Side-chain edits in a minibinder against the putative monooxygenase YcnE

The starting design is a 63-residue minibinder with four helices. It lies across a helical stretch of its target, the putative monooxygenase YcnE from Eubacteriales, with its last helix and C-terminus reaching the neighbouring strands. All structures and outcomes here are model predictions, not experimental results.

Target sequence: MYGINVIYTMKPGKREEFLAGVTASGAQAAVRREEGCLQYDYFTSVDDPDKLLLLEKWTTRETQKVHMGQPHMALIQEVKDRYAADTILETYDLP

Starting binder sequence: SEPVSEEEVLEILWKGMQEQFPGSTREDFLKFLSYIPDFALESARNRAREFKSPRHAFAFFMH

The two are predicted to dock like this:
């Protein structure tokens, strides 16, 4: 199992708009339908109103690689460009 | 303060992809790039110098 934490820092005050934009795009639902997607969930930070975690779990590194090439990922990029100030990736292998 | 060239930004993003996902091929990169909207590439050209590493730029603009 392959895991990715996507750590977003939002533009000030834009976290709700980012989340609404992702939902309206349909991209999260599209990712969850991909073969090998085990988890694709957003979590808000309790202490930092501009911080957001996306938790991804994939069956294999290969299914995650296929995910990155899906055309619906362009919808996420549009929302990120509008509302996100930074993105950091942390990757890990899981039992 | 001038945007980096398209060729320069693509090299930065390609290097970043290899750092984040070792074993990536140039073919993988070109496939991912084909789904990146033009406005995202333009944003990357304008902001490439704001990121501390190619890996960081890749995470923001292509993931």
């Amino acid at each position: 199992m392959y895991g990715i934490n996507v750590i977003y820092t939002m533009k000030p005050g834009k976290r709700e708009e980012f989340l609404a934009g992702v939902t309206a795009s349909g991209a999260q639902a599209a990712v969850r339908r991909e073969e090998g997607c085990l988890q694709y969930d957003y979590f808000t930070s309790v202490d930092d109103p501009d911080k957001l975690l996306l938790l991804e779990k994939w069956t294999t590194r290969e299914t995650q690689k296929v995910h990155m090439g899906q055309p619906h990922m362009a919808l996420i990029q549009e929302v990120k460009d509008r509302y996100a100030a930074d993105t950091i990736l942390e990757t890990y292998d899981l039992p | 303060s001038e945007p980096v060239s398209e060729e320069e930004v693509l090299e930065i993003l390609w290097k970043g992809m290899q750092e984040q996902f070792p074993g990536s091929t140039r073919e993988d990169f070109l496939k991912f790039l084909s789904y990146i909207p033009d406005f995202a590439l333009e944003s990357a050209r304008n902001r490439a110098r704001e990121f501390k590493s190619p890996r960081h730029a890749f995470a923001f603009f292509m993931h």

On binder helix 2, Asp28 pairs with target Lys65, while Phe32 and Tyr35 cover the area around target Met68 and Gly69. Helix 3 faces target Gln77 and Asp81. Helix 4 hydrogen-bonds through its backbone to target Lys80 and rests against the strand carrying target Asp86, Thr87 and Leu89. Each mutant is made from, and compared with, the baseline, meaning the best design so far.

1. Of the baseline and the mutant carrying Phe60Val and His63Asp, the better predicted binder is the baseline. Binder Phe60 lies along target Ala84 through Thr87, and His63 touches target Met68 and Leu89, whereas the mutant cannot be placed with confidence. Lost ring packing or an awkward new charge could be responsible, but the two edits cannot be judged separately.

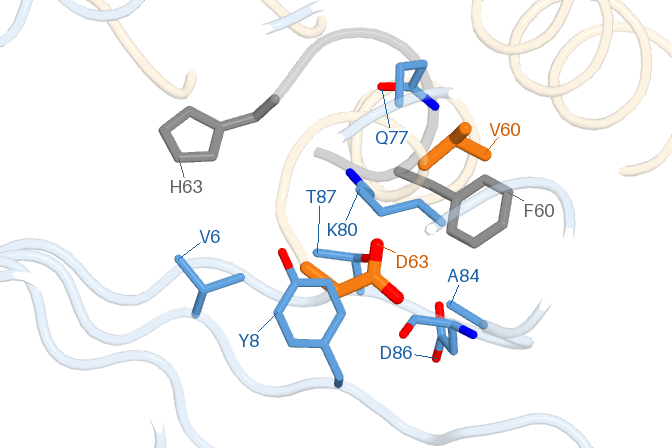
Phe60Val and His63Asp, laid onto the baseline pose near target Val6, Tyr8, Lys80 and Asp86, with old side chains gray, new ones orange and target residues blue. In every panel, a dashed line is a polar contact in that particular model; only those that persist from model to model count as bonds in the text.

2. The His63Gln edit seems to do little to predicted binding. The binder shifts, and Gln63 trades target Met68 and Leu89 for packing on Met73 and hydrogen bonds to His67 and Lys80. Binder Arg47 gains a salt bridge to target Asp81, but binder Phe21 loses much of its packing, so gains and losses may cancel. The baseline stays.

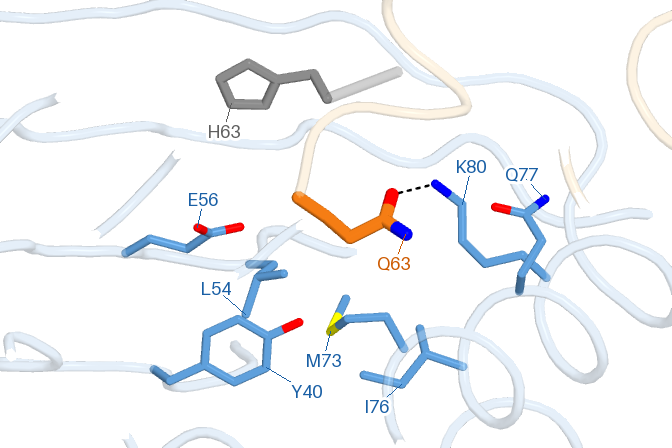
His63Gln near target Tyr40, Met73 and Lys80, with the old binder laid onto the new pose.

3. When Phe39Ser is applied, modelled binding stays about the same. The ring on helix 3 covers target Gln77, Glu78 and Asp81, while serine hydrogen-bonds to Asp81. Binder Tyr35 also gains contacts with target Gly69 and Ala74. On so polar a patch, these may make up for the ring, but the edit is not kept.

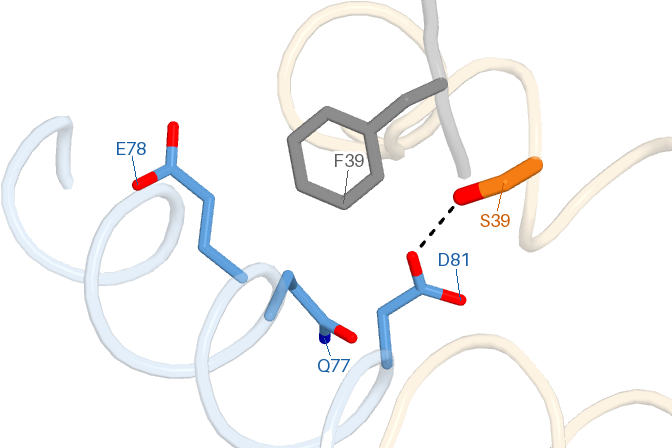
Phe39Ser beside target Gln77, Glu78 and Asp81.

4. Arg47Met is expected to weaken the complex. This helix 3 arginine only grazes target Ala85, yet the mutant has no reliable pose. Direct contacts do not explain that, though the positive charge may complement the nearby target Asp81 and Asp86.

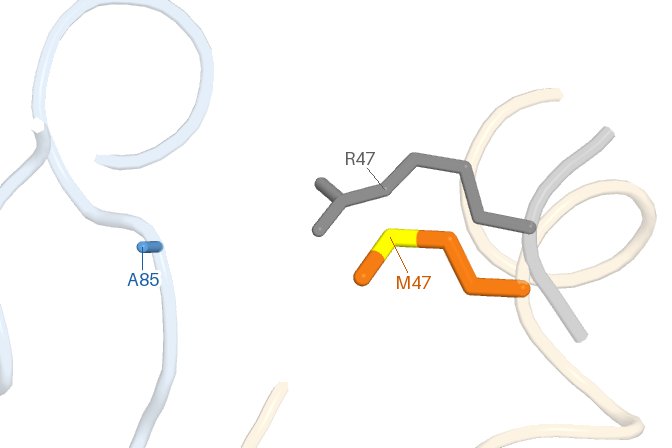
Arg47Met beside target Ala85.

5. Between the baseline and Phe51Glu, the prediction favors the baseline by a wide margin. Binder Phe51 sits in a loop, just brushing target Asp86, and with glutamate there the binder finds no dependable placement. So little contact cannot account for the loss. Repulsion from that aspartate, or a less well supported binder loop, might.

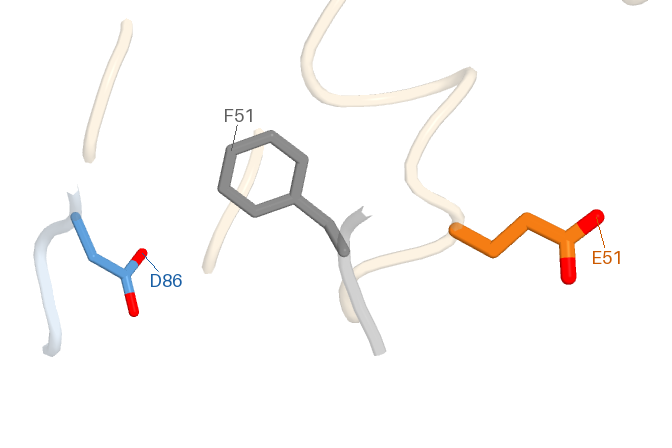
Phe51Glu beside target Asp86.

6. The Tyr35Ser edit seems to hurt predicted binding. On helix 2, the tyrosine lies over target Gly69, Gln70 and Pro71, while the mutant's pose is uncertain. Glycine and proline offer a good surface for a flat ring, and serine is probably too short to cover it.

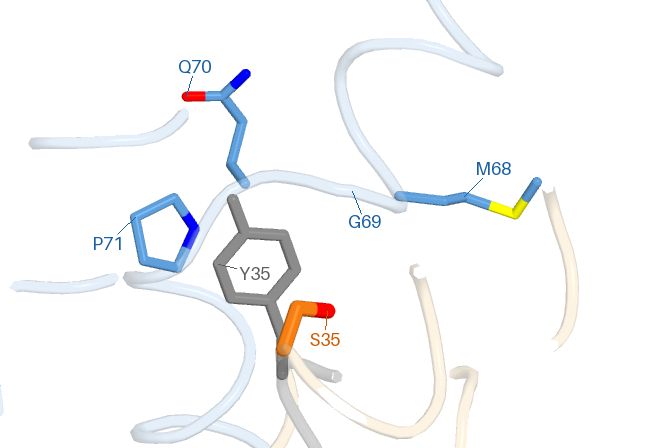
Tyr35Ser, laid onto the baseline pose near target Met68, Gly69, Gln70 and Pro71.

7. When Met62Tyr and His63Asn are applied together, binding is predicted to strengthen. At the binder's tail, Met62 hardly reaches target Gln77, whereas Tyr62 settles on target Met68 and bonds through its backbone to target Lys80. Asn63 gives up the histidine's packing for backbone hydrogen bonds to target Tyr40 and His67. The tail appears better seated, though neither edit can take the credit alone. Both enter the baseline.

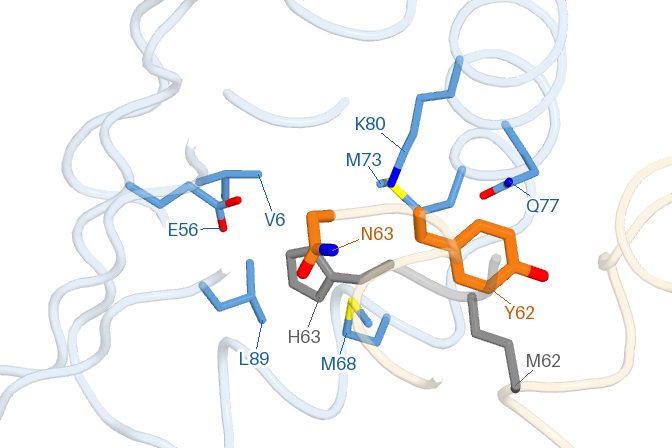
Met62Tyr and His63Asn among target Val6, Met68, Met73, Lys80 and Leu89.

8. Tyr62Ile is expected to weaken the complex. Isoleucine keeps the contacts with target Met68 and Lys80 and adds target Leu89, and binder Ala59 and Asn63 also gain contacts, so the contacts do not explain the drop. A broad aromatic ring may fill this space better than a branched side chain. Tyr62 stays.

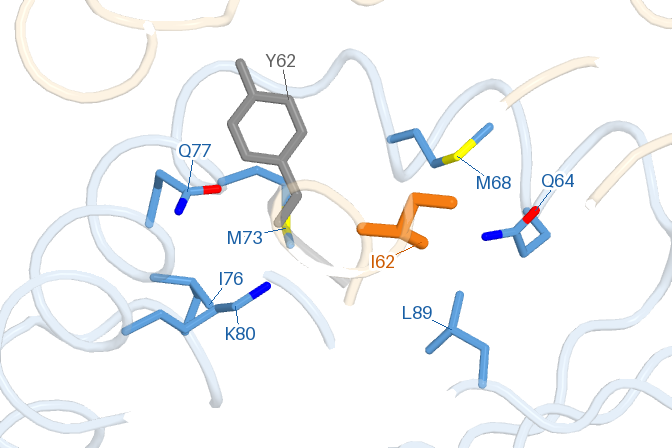
Tyr62Ile near target Gln64, Met68, Lys80 and Leu89.

9. Of the baseline and His56Arg, the baseline is computed to bind better. On helix 4, the histidine's hydrogen bond to target Asp86 becomes a salt bridge, and binder Gln20 and Phe39 pick up contacts. Nothing there explains a loss, but a surface ion pair may not repay the cost of desolvating and ordering a long arginine.

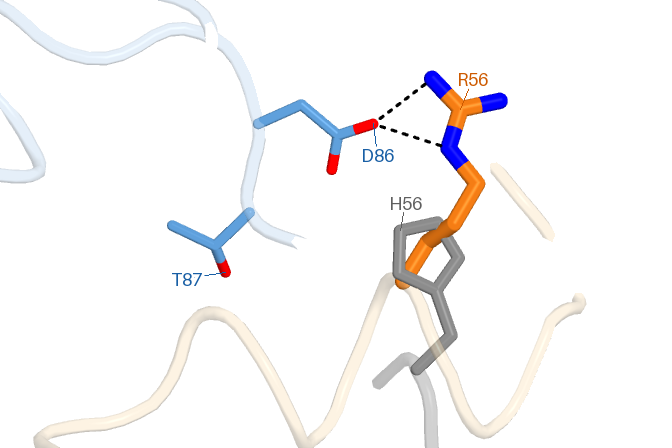
His56Arg beside target Asp86 and Thr87.

10. The Ala59Lys edit seems to hurt predicted binding badly. The alanine on helix 4 tucks against target Leu89, with its backbone bonded to target Lys80 and Thr87. The mutant has no convincing pose. Lysine probably crowds this close approach, and it also brings a positive charge near target Lys80.

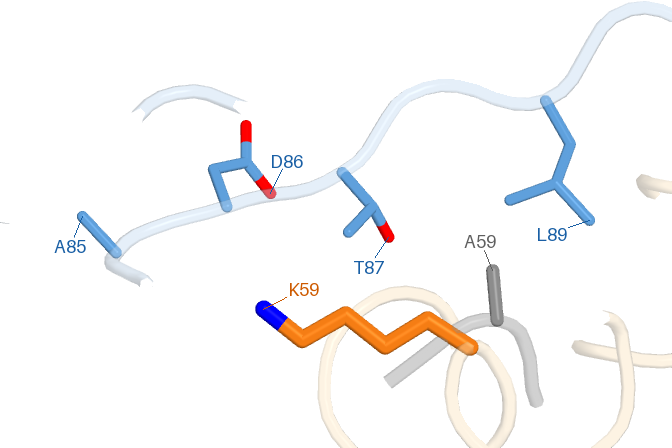
Ala59Lys near target Ala85, Asp86, Thr87 and Leu89.

11. When Lys31Asp is applied, modelled binding strengthens. The lysine on helix 2 only skims target Gly69, whereas aspartate forms a salt bridge with target Lys65. The binder shifts, so that Tyr35 hydrogen-bonds to target Glu62 and Gln20 to the backbone of target Leu89. Some contacts go, including the bonds from binder His56 to target Asp86 and from binder Asn63 to target Tyr40. Better charge pairing plausibly drives the gain, and Asp31 is carried forward.

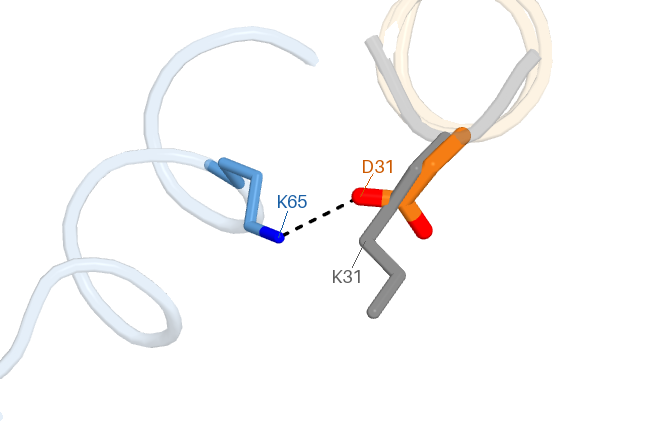
Lys31Asp beside target Lys65, with the old binder laid onto the new pose.

12. Asn63Gly is expected to strengthen the complex. The asparagine hydrogen-bonds to target Tyr8 and Lys80 and touches target Met73 and Ile76. Glycine loses these contacts, but keeps the backbone bond to target His67 and restores the one to target Tyr40, while binder Ile36 meets target Met68. Without a side chain, the terminal backbone may fit more comfortably. Gly63 joins the baseline.

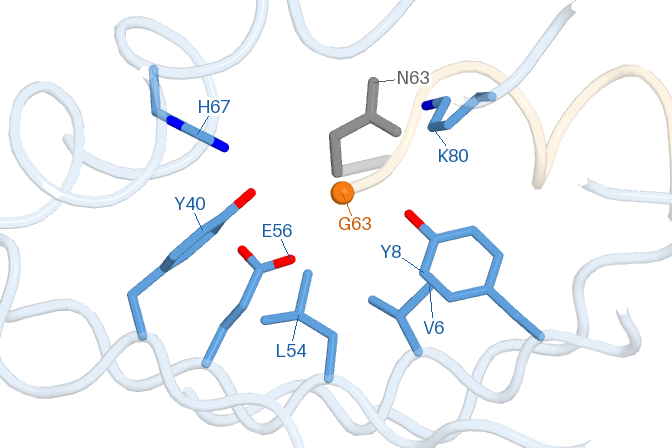
Asn63Gly among target Tyr8, Tyr40, His67 and Lys80.

13. Between the baseline and Gly63Ser, the better predicted binder is the baseline. Serine touches target Val6 and keeps the bond to target His67, but loses the one to target Tyr40. Despite some new contacts nearby, binder Tyr62 loses its backbone bond to target Lys80, and binder Ser43 its bond to target Asp81. Even a small side chain appears to unsettle the tail in this pose.

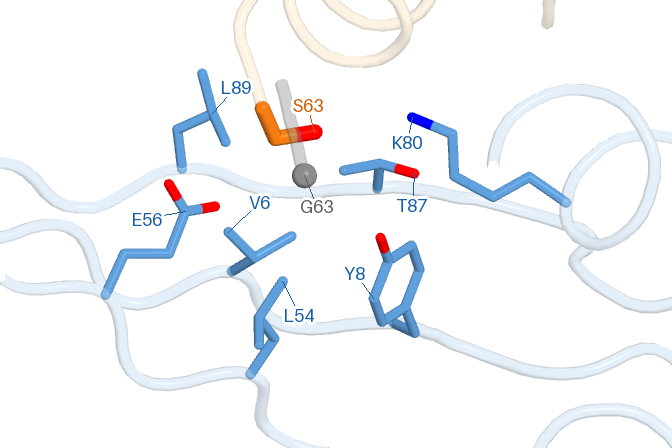
Gly63Ser near target Val6, Tyr8, Leu54 and Lys80.

14. The Phe60Tyr edit seems to make no real difference to computed binding. Both rings touch target Gln77, and both backbones bond to target Lys80. Tyrosine adds hydrogen bonds to target Gln77 and Asp81, while binder Lys52 replaces binder Arg55 as the partner of target Asp86. The new bonds may merely replace bonds to water. Phe60 remains.

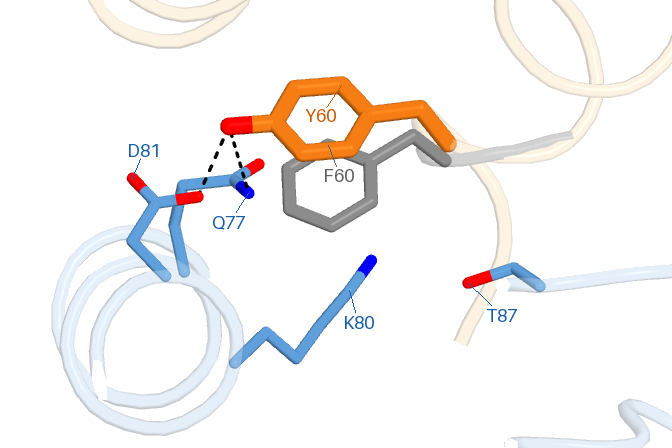
Phe60Tyr near target Gln77, Lys80, Asp81 and Thr87.

15. When Asp31Asn is applied, binding is predicted to hold about level. The salt bridge to target Lys65 becomes a hydrogen bond, so a neutral acceptor seems sufficient. This suggests that part of the benefit of Lys31Asp comes from removing a positive charge near the target lysine. The baseline keeps Asp31.

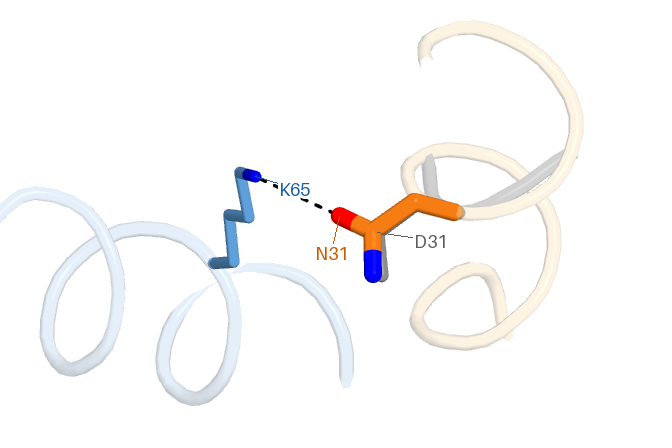
Asp31Asn beside target Lys65.

16. Phe61Leu is expected to strengthen the complex. Either side chain on helix 4 makes only glancing contact with target Met68 and Lys80, so local contacts give no explanation. Elsewhere, binder Ser43 bonds to target Gln77, Arg47 to the backbone of target Ala84, and Lys52 to target Asp86, while binder Arg55 and Ala59 lose contacts with the target strand. The smaller leucine may let the helices settle differently, and it is carried forward.

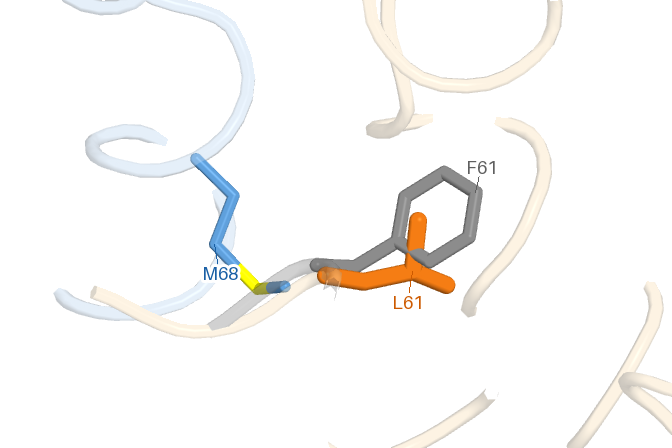
Phe61Leu beside target Met68.

17. Of the baseline and Pro54Ala, neither is predicted to bind clearly better. This position near the start of helix 4 makes no lasting target contact with either residue. Both suit a helix's first turn, which may be why the swap is tolerated. Pro54 stays.

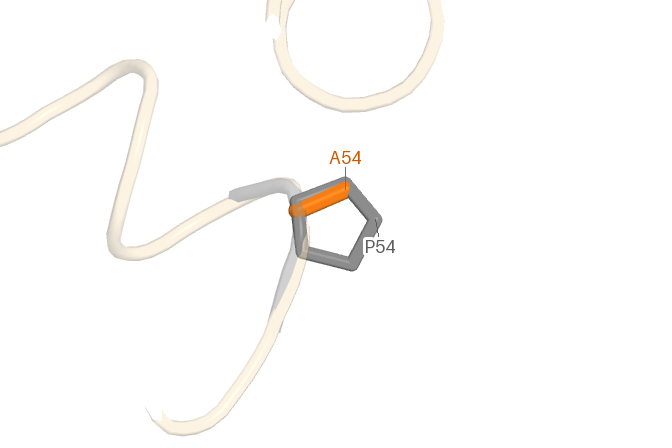
Pro54Ala, with no target residue close enough to be drawn.

18. The Phe60Ser edit seems to leave modelled binding much as it is. The ring's packing on target Lys80 and Asp81 disappears, but the backbone bond to Lys80 survives. Together with Phe60Tyr, this suggests that the backbone matters more than the side chain here, at least in this pose. It also cautions against blaming valine alone for the first mutant. The baseline is unchanged.

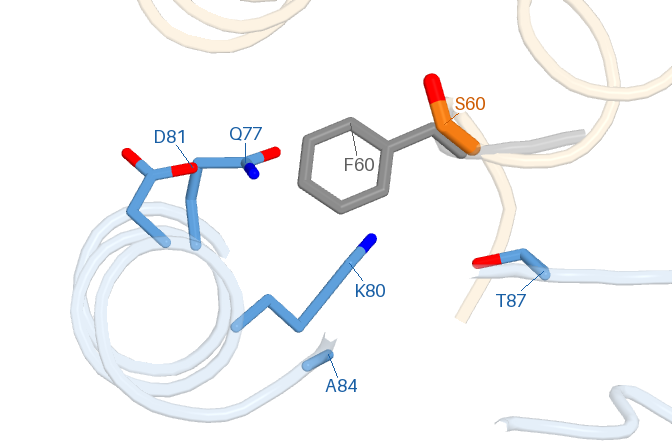
Phe60Ser near target Gln77, Lys80, Asp81 and Ala84.

19. When Ser43Met is applied, predicted binding is essentially unchanged. The serine on helix 3 hydrogen-bonds to target Gln77 and Asp81, whereas methionine lies against them, and binder Arg47 gains a salt bridge to target Asp81. Packing and the ion pair may offset the lost bonds. Ser43 is retained.

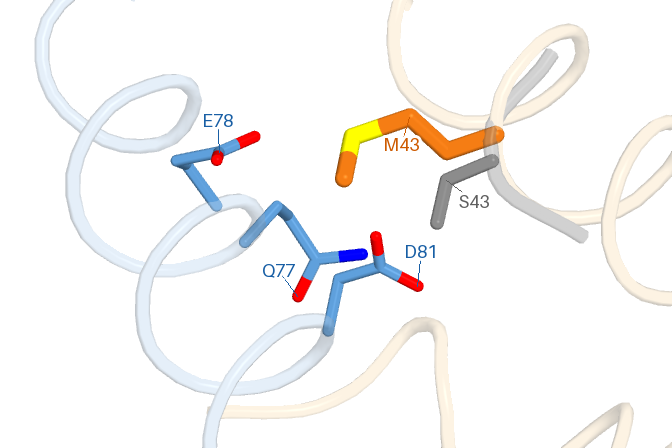
Ser43Met beside target Gln77, Glu78 and Asp81.

The best design overall is mutant 16, which is predicted to bind far better than the start. It differs from the start by Lys31Asp, Phe61Leu, Met62Tyr and His63Gly.

Final binder sequence: SEPVSEEEVLEILWKGMQEQFPGSTREDFLDFLSYIPDFALESARNRAREFKSPRHAFAFLYG

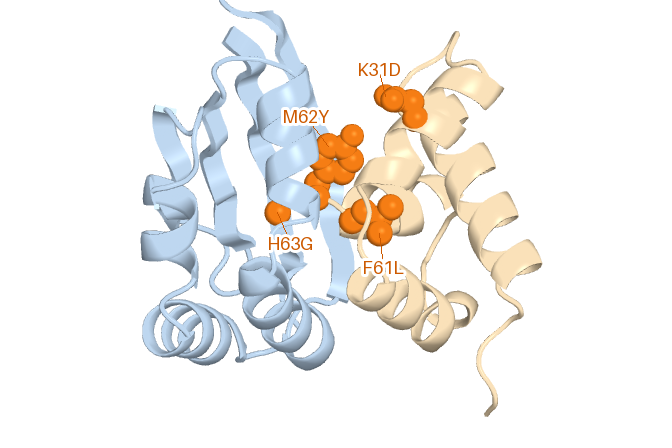
The final complex, with the target pale blue, the binder pale orange and the side chains that differ from the start as orange spheres.

For this target, the predictions favor a closely seated C-terminal end whose backbone reaches target His67 and Lys80. On the binder, that means glycine at 63, tyrosine at 62 against target Ile4, Gln64, Met68 and Leu89, and leucine over phenylalanine at 61. Along the target strand, they favor a small alanine at binder position 59 and histidine over arginine at 56. On helix 2, they favor aspartate or asparagine at 31 to meet target Lys65, and a ring at 35, which ends up on target Glu62, Lys65 and Val66.

Binder positions 39, 43, 54 and 60 tolerate the single edits tried. The largest predicted penalties come from lysine at 59 and glutamate at 51, and replacing Arg47 with methionine also costs, so light contact does not make a position free to change. Nor are extra contacts enough: isoleucine at 62, arginine at 56 and serine at 63 all add some, yet each is predicted to bind less well.